Substitutions at the interface between a nanobody and a phage HTH_XRE protein

The starting design was a nanobody (VHH) set against a largely helical surface of an HTH_XRE domain containing protein from an uncultured Caudovirales phage. All structures and binding effects described here were computed, and none was measured. Residues are numbered sequentially along each chain, not by an antibody scheme.

Target: METTTQAAIRVIREKAERSGFTLSDVAYAAGVDKAQVSRWSTGKVTPLYSAVIKLQEACDALVEVRLAQLQKEREQ

Starting design: QVQLQESGGGLVQAGGSLRLSCAASGSDFIPVAMGWYRQAPGKQREFVAISLGLLPIYAGSVKGRFTISRDNAKNTVYLQMNSLEPEDTAVYYCNVYRGSGKYWGQGTQVTVSA

Predicted structure:
Amino acid sequence: METTTQAAIRVIREKAERSGFTLSDVAYAAGVDKAQVSRWSTGKVTPLYSAVIKLQEACDALVEVRLAQLQKEREQ
Amino acid sequence: QVQLQESGGGLVQAGGSLRLSCAASGSDFIPVAMGWYRQAPGKQREFVAISLGLLPIYAGSVKGRFTISRDNAKNTVYLQMNSLEPEDTAVYYCNVYRGSGKYWGQGTQVTVSA
Repeated sequence: METTTQAAIRVIREKAERSGFTLSDVAYAAGVDKAQVSRWSTGKVTPLYSAVIKLQEACDALVEVRLAQLQKEREQ
Repeated sequence: QVQLQESGGGLVQAGGSLRLSCAASGSDFIPVAMGWYRQAPGKQREFVAISLGLLPIYAGSVKGRFTISRDNAKNTVYLQMNSLEPEDTAVYYCNVYRGSGKYWGQGTQVTVSA
């Protein structure tokens, strides 16, 4: 019952959550309204591919920055 | 393909200022995230700052001294570096996130003398 778009957003949420971010954090960072992302997640609205890519880019950047900061702390 | 052109590095005395620029060219897709990392000799590359949509994020060691900004019309990100310290000496790399990939510039040397 989950669409390809819903699956992509779920994967983004799960990646963000593993690093301590919510999907709302990702949406804010991507410049995307969080209510709109909620509609995409439930399948009420199908986003453009470019909007999903913006979420992915924001998620990847947030996660990488968090990991780099944690790695630096461990090297102390 | 995305190409990154960094500029603005150089030699400066402690307490001085530099402004780094990084122009992105290539595809017409504007990245959400553009940022700066640095690498000093013998150390791992470390995060400096990122412009992430509407949100600037800084490493703790540079917060209050460095300011990231961007000009989307020119597809350019800037790093204003004030109150420079010798510990800021490094090669500074611009990066962008594009799709599922990351792209890096060639780096620009910043040297801060005591």

In the nanobody's CDR1, Phe29 lay against target Ser50 and Ile53, while Val32 met target Lys54, Glu57 and Ala58 and hydrogen-bonded to Glu57 through its backbone. In CDR2, Leu52 covered target Ala29, Ala58 and Leu62, Leu55 met target Tyr28, and Ile50 joined framework Phe47 against target Val65. In CDR3, Tyr97 rested on target Asp60, Ala61 and Glu64, hydrogen-bonding to the last, while the Gly99 backbone bonded to target Glu57 and Lys102 formed a salt bridge with target Glu64. Framework Gln44 added a hydrogen bond to target Gln71, and framework Glu46 a salt bridge with target Lys72. Each variant was made from, and compared with, the best design so far, called the template.

(1) P31Q with R98K underperformed the template in silico. Binder Pro31 in CDR1 and Arg98 in CDR3 had only grazed target Glu57, and the variant could not be placed reliably. Such marginal contacts do not explain the loss, although removing a proline may have loosened CDR1.

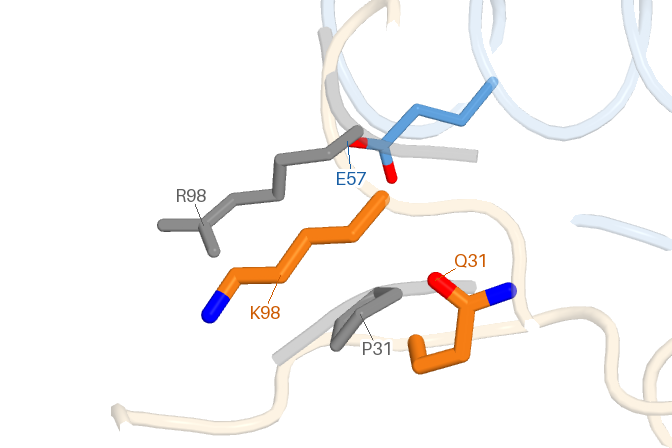
P31Q and R98K beside target Glu57, with old side chains in gray, new ones in orange and target residues in blue. These views use one predicted model apiece and draw its polar contacts as dashes; the text counts only contacts that most of the models share.

(2) The pair V32N and L52W was predicted to be severely damaging. Binder Val32 and Leu52 had formed a nonpolar patch around target Ala58, and no dependable binding mode remained. Asparagine may have been too polar for this surface, or tryptophan too bulky, but their effects were not separated.

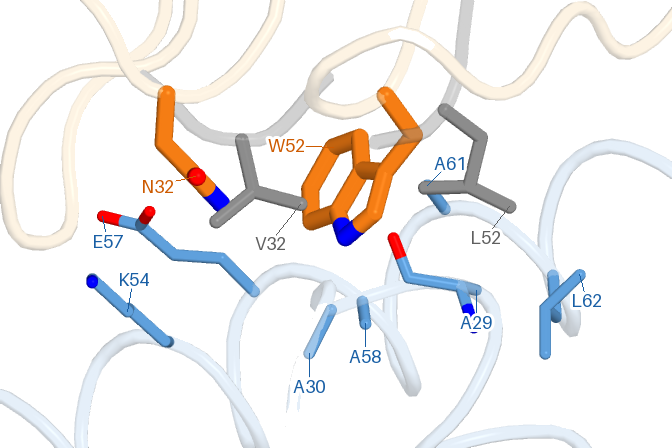
V32N and L52W with target Ala29, Lys54, Glu57, Ala58 and Leu62.

(3) S100T, in CDR3, was predicted to be tolerated, and the template was retained. Serine had brushed target Asp60, and the similar threonine brushed target Gln56 instead. Binder Val32 lost its packing against target Glu57, and binder Gln44 its bond to target Gln71, without evident cost.

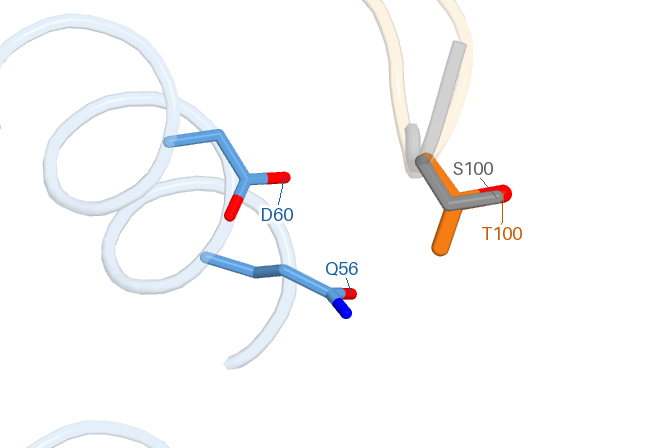
S100T near target Gln56 and Asp60.

(4) Together, Y97R and K102E were predicted to destabilize the complex. Both original CDR3 residues had engaged target Glu64, whereas the variant's position was uncertain. Reversing the lysine's charge could have turned a salt bridge into repulsion, though loss of the tyrosine ring may also have contributed.

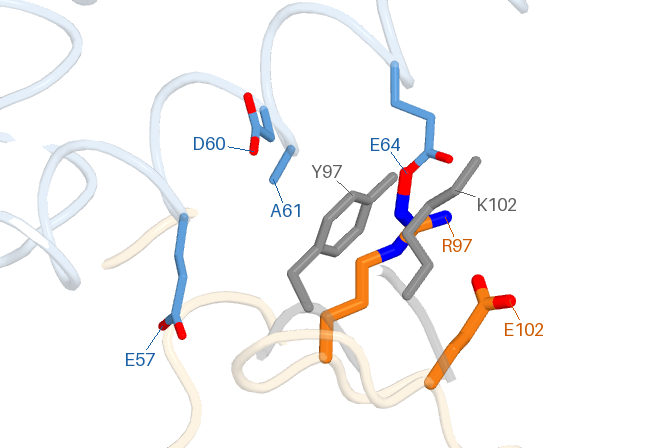
Y97R and K102E with target Glu57, Asp60, Ala61 and Glu64.

(5) L54N performed much like the template in silico and was not adopted. This CDR2 leucine had no persistent partner, and asparagine only just reached target Ala29. A salt bridge appeared between binder Arg98 and target Glu57, but brought no net gain.

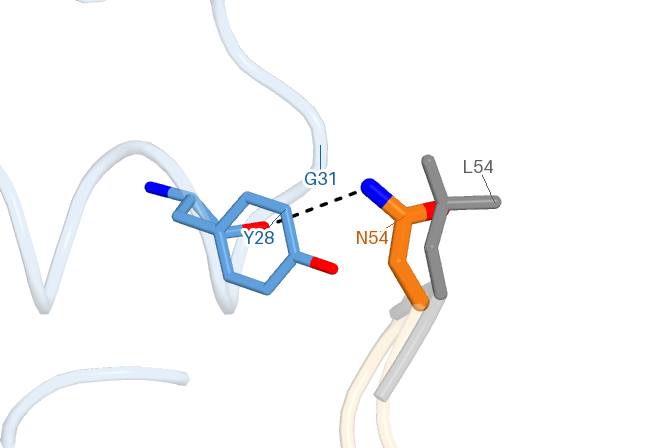
L54N near target Tyr28 and Gly31.

(6) Combining I50T with Y97L was predicted to be damaging. Binder Ile50 had contacted target Val65, and binder Tyr97 the helix around target Ala61, but the new contacts could not be assigned. Either the smaller, more polar threonine or the missing aromatic ring could have reduced packing.

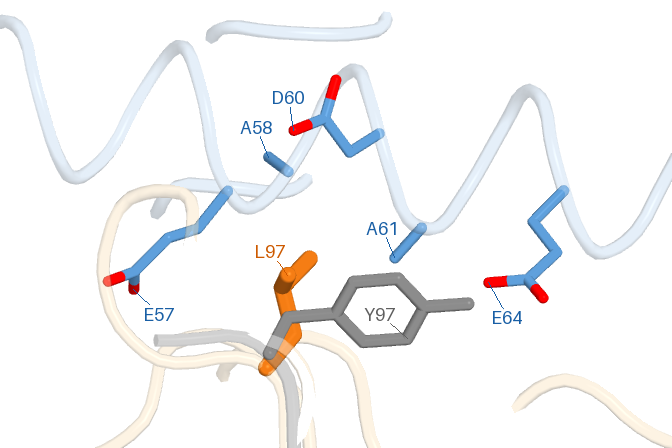
Y97L, with the variant overlaid on the template's pose, beside target Glu57, Asp60, Ala61 and Glu64.

(7) K102Y alone underperformed in silico. The binder lysine had lain along target Glu64 and paired with its charge, whereas the tyrosine variant gave no trustworthy arrangement. Since neutral tyrosine cannot form that salt bridge, the positive charge probably mattered.

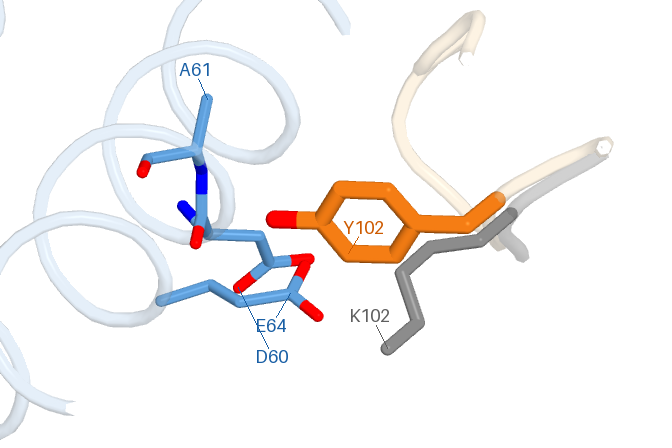
K102Y, with the variant overlaid on the template's pose, beside target Asp60, Ala61 and Glu64.

(8) In CDR2, I50R was predicted to destabilize the complex. Isoleucine had offered a compact hydrocarbon surface to target Val65. A long, charged arginine plausibly suited that neighbor poorly, although the variant's geometry remained unresolved.

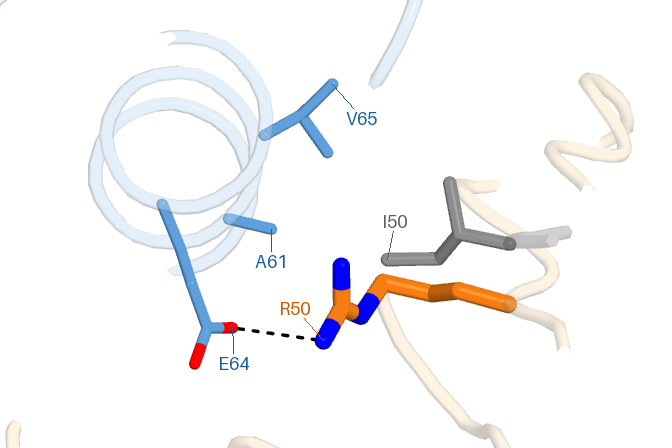
I50R with target Ala61, Glu64 and Val65.

(9) A59D outperformed the template in silico and was carried forward. The CDR2 alanine had made no lasting contact, whereas aspartate lay against target Lys72 and formed a salt bridge with it. This added charge pairing probably explained the gain, which came despite loss of the bond from binder Gln44 to target Gln71.

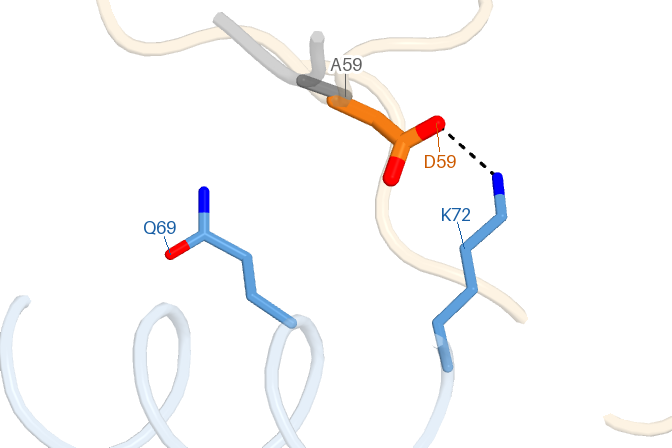
A59D near target Gln69 and Lys72.

(10) On the new template, Y97V was predicted to be damaging. The binder tyrosine had spanned target Glu57, Asp60, Ala61 and Glu64, with a hydrogen bond to Glu64. The variant could not be positioned with confidence, and valine was probably too small to cover this stretch of helix.

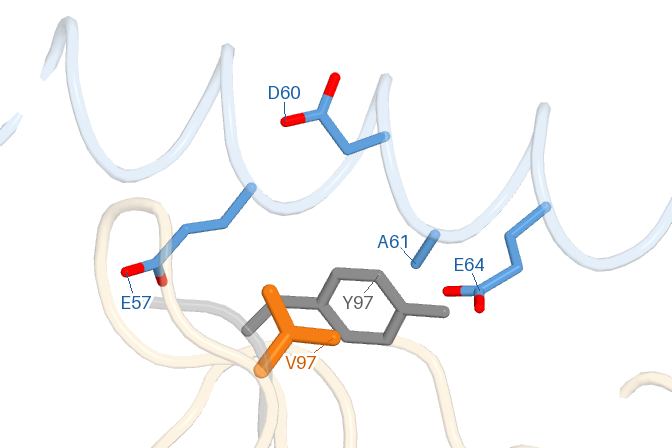
Y97V with target Glu57, Asp60, Ala61 and Glu64.

(11) Y97H with S100L was predicted to be tolerated, leaving the template unchanged. Histidine kept the tyrosine's packing partners and its bond to target Glu64, suggesting that another flat ring could serve. Leucine settled against target Gln56, which serine had only skimmed. Elsewhere, binder Gln44 and Leu55 regained contact with target Gln71 and Tyr28, respectively, while binder Leu52 lost target Ala58.

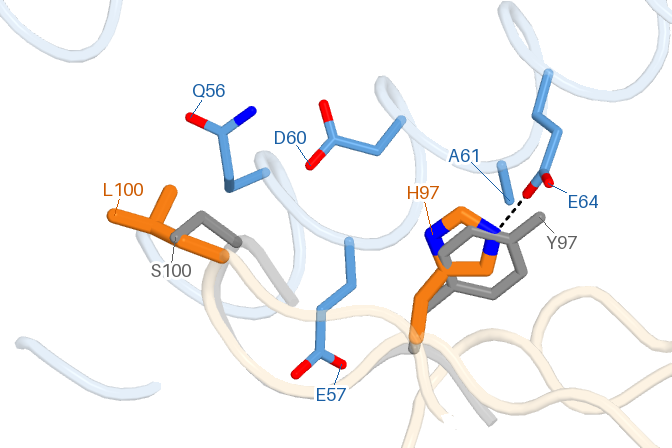
Y97H and S100L with target Gln56, Glu57, Asp60, Ala61 and Glu64.

(12) The variant carrying Y97M and K102N underperformed by a wide margin in silico. Both the ring against the target helix and the charge paired with target Glu64 were gone, and no credible placement emerged. The two losses may have compounded each other.

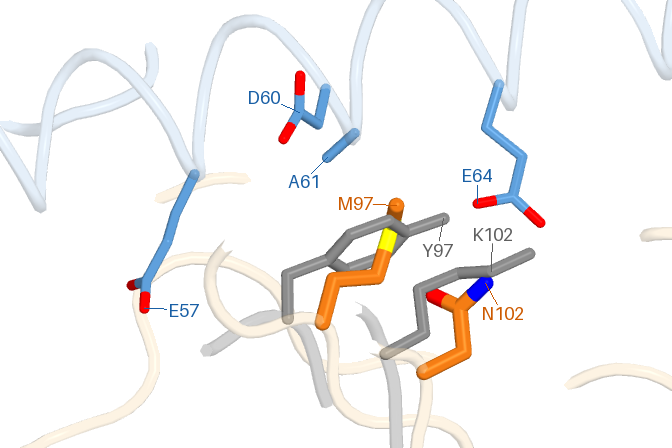
Y97M and K102N with target Glu57, Asp60, Ala61 and Glu64.

(13) Y97I was predicted to destabilize the complex. Isoleucine still met target Glu57, Asp60 and Ala61, but neither packed against nor bonded to target Glu64. A new contact between binder Leu52 and target Ala61 did not compensate. The branched side chain apparently lacked the reach and flat face of a ring.

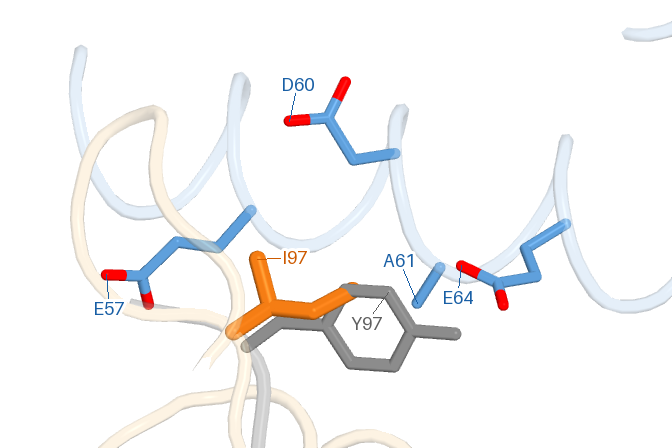
Y97I with target Glu57, Asp60, Ala61 and Glu64.

(14) G99V was predicted to be neutral and was not kept. The glycine's backbone bond to target Glu57 gave way to valine packing against target Ile53 and Gln56. Binder Leu55 regained target Tyr28, while binder Tyr97 lost target Glu57 and Asp60, so gains and losses may have cancelled.

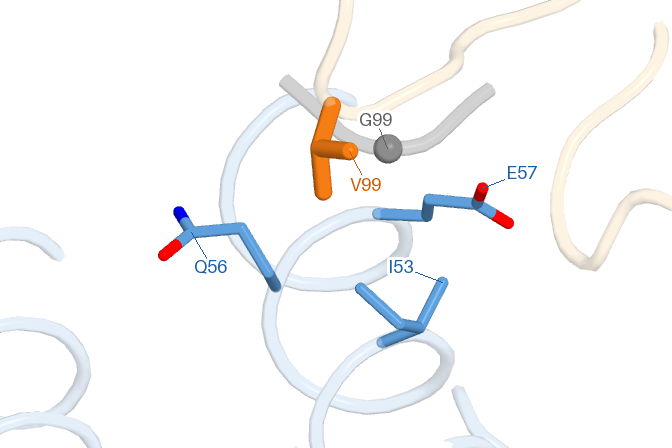
G99V with target Ile53, Gln56 and Glu57.

(15) A33V, in CDR1, underperformed in silico. Alanine had sat just within reach of target Ala61, and the valine variant had no well-defined binding mode. The light contact may have marked a narrow gap with little room for branching.

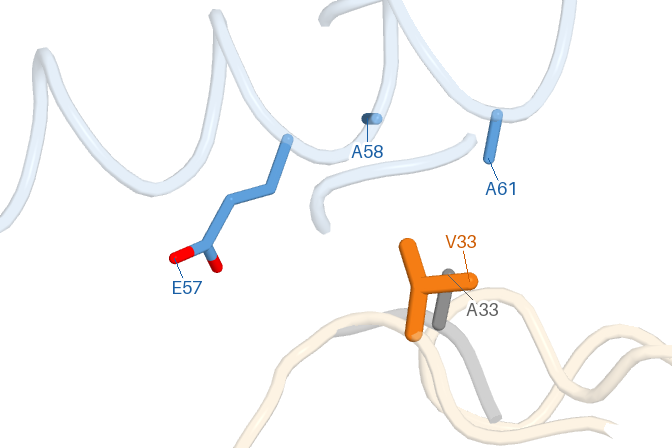
A33V with target Glu57, Ala58 and Ala61.

(16) G53I was predicted to be advantageous and joined A59D in the template. Where the CDR2 glycine had scarcely met target Ala29, isoleucine formed a backbone-to-backbone hydrogen bond with it and packed against target Ala30 and Gly31. Binder Val32 also gained target Ala30, and binder Leu54 reached target Tyr28 and Gly31. The small target residues at this junction of helix and loop probably left room for a larger nonpolar partner.

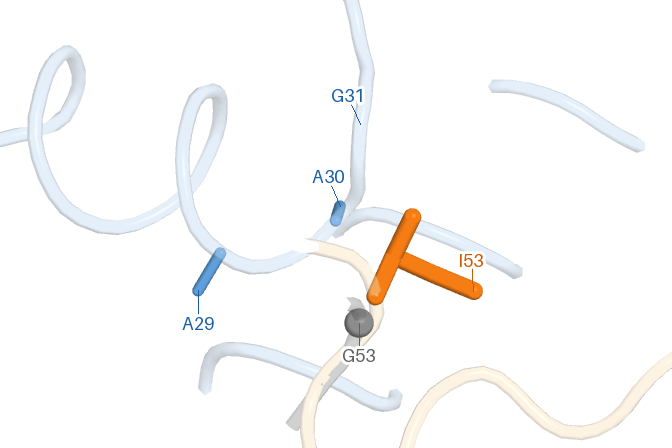
G53I with target Ala29, Ala30 and Gly31.

(17) A33R was predicted to destabilize the complex greatly. The binder alanine had lightly touched target Glu57 and Ala61, and no reliable structure showed where arginine went. As with valine, crowding was a likely cause, outweighing any attraction to the nearby acidic residues.

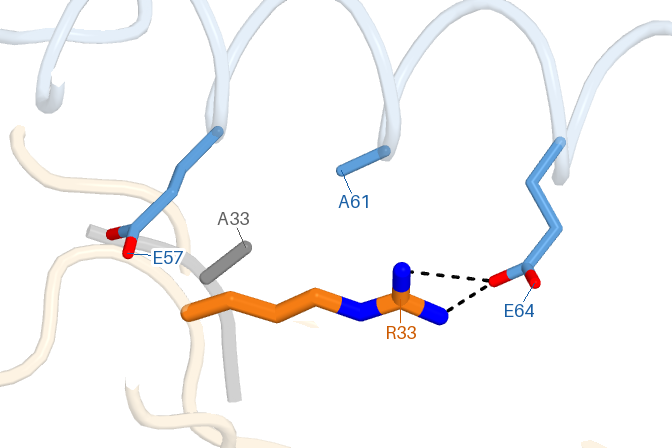
A33R with target Glu57, Ala61 and Glu64.

(18) L54N with Y97F outperformed the template in silico, and both were carried forward. Leucine had contacted target Tyr28 and Gly31; asparagine stayed against Tyr28 and hydrogen-bonded to its backbone. Phenylalanine preserved the ring's packing but could not bond to target Glu64, which gained a hydrogen bond from binder framework Tyr37. Binder Ile50 lost contact with target Val65. Neither substitution can be credited alone, since L54N had been tested singly only before G53I altered this loop's contacts.

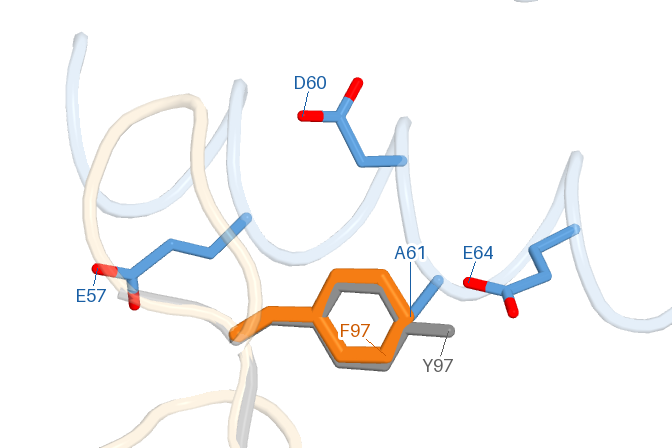
Y97F with target Glu57, Asp60, Ala61 and Glu64.

(19) P56K was predicted to be tolerated but was not adopted. Neither proline nor lysine at this CDR2 position engaged the target consistently. Binder Ile50 returned to target Val65 without appreciable benefit.

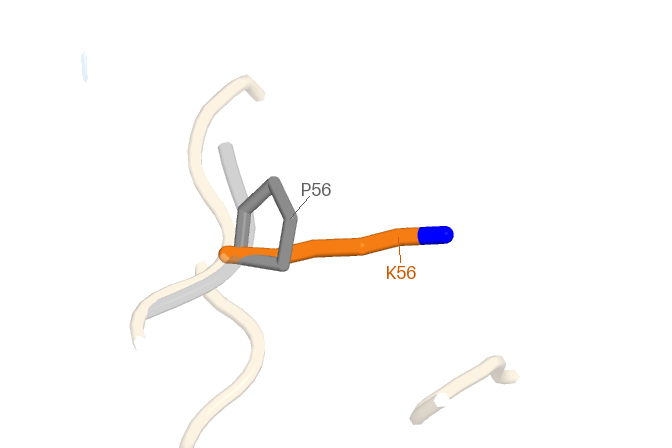
P56K, with no target residue close enough to be drawn.

The best design overall was variant 18, which carried G53I, L54N, A59D and Y97F. It far outperformed the starting design in silico, and its interface was predicted with confidence.

Final design: QVQLQESGGGLVQAGGSLRLSCAASGSDFIPVAMGWYRQAPGKQREFVAISLINLPIYDGSVKGRFTISRDNAKNTVYLQMNSLEPEDTAVYYCNVFRGSGKYWGQGTQVTVSA

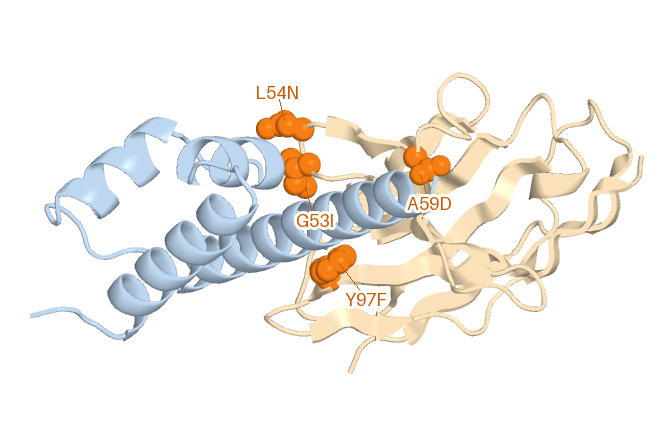
The whole final complex, with the target in pale blue, the binder in pale orange and side chains that differ from the start as orange spheres.

Against the target helix from Glu57 to Glu64, the predictions favored a flat aromatic ring at binder position 97 and a positive charge at 102. The tyrosine hydroxyl was dispensable in the final design, where binder Tyr37 bonded to target Glu64 and the backbones of binder Val32 and Gly99 held target Glu57. In CDR2, they favored a nonpolar side chain at 53 against target Ala30 and Gly31, and an acidic one at 59 facing target Lys72. Asparagine at binder position 54, bonded to the backbone of target Tyr28, was favored in combination with Y97F.

The predictions also favored keeping medium-sized hydrophobic residues at binder positions 32, 50 and 52, although 32 and 52 were only changed together. They argued against enlarging binder Ala33, placing arginine at 50, replacing the ring at 97 with an aliphatic chain, or removing the positive charge at 102. The substitutions tried at binder positions 56, 99 and 100 offered little predicted gain or loss.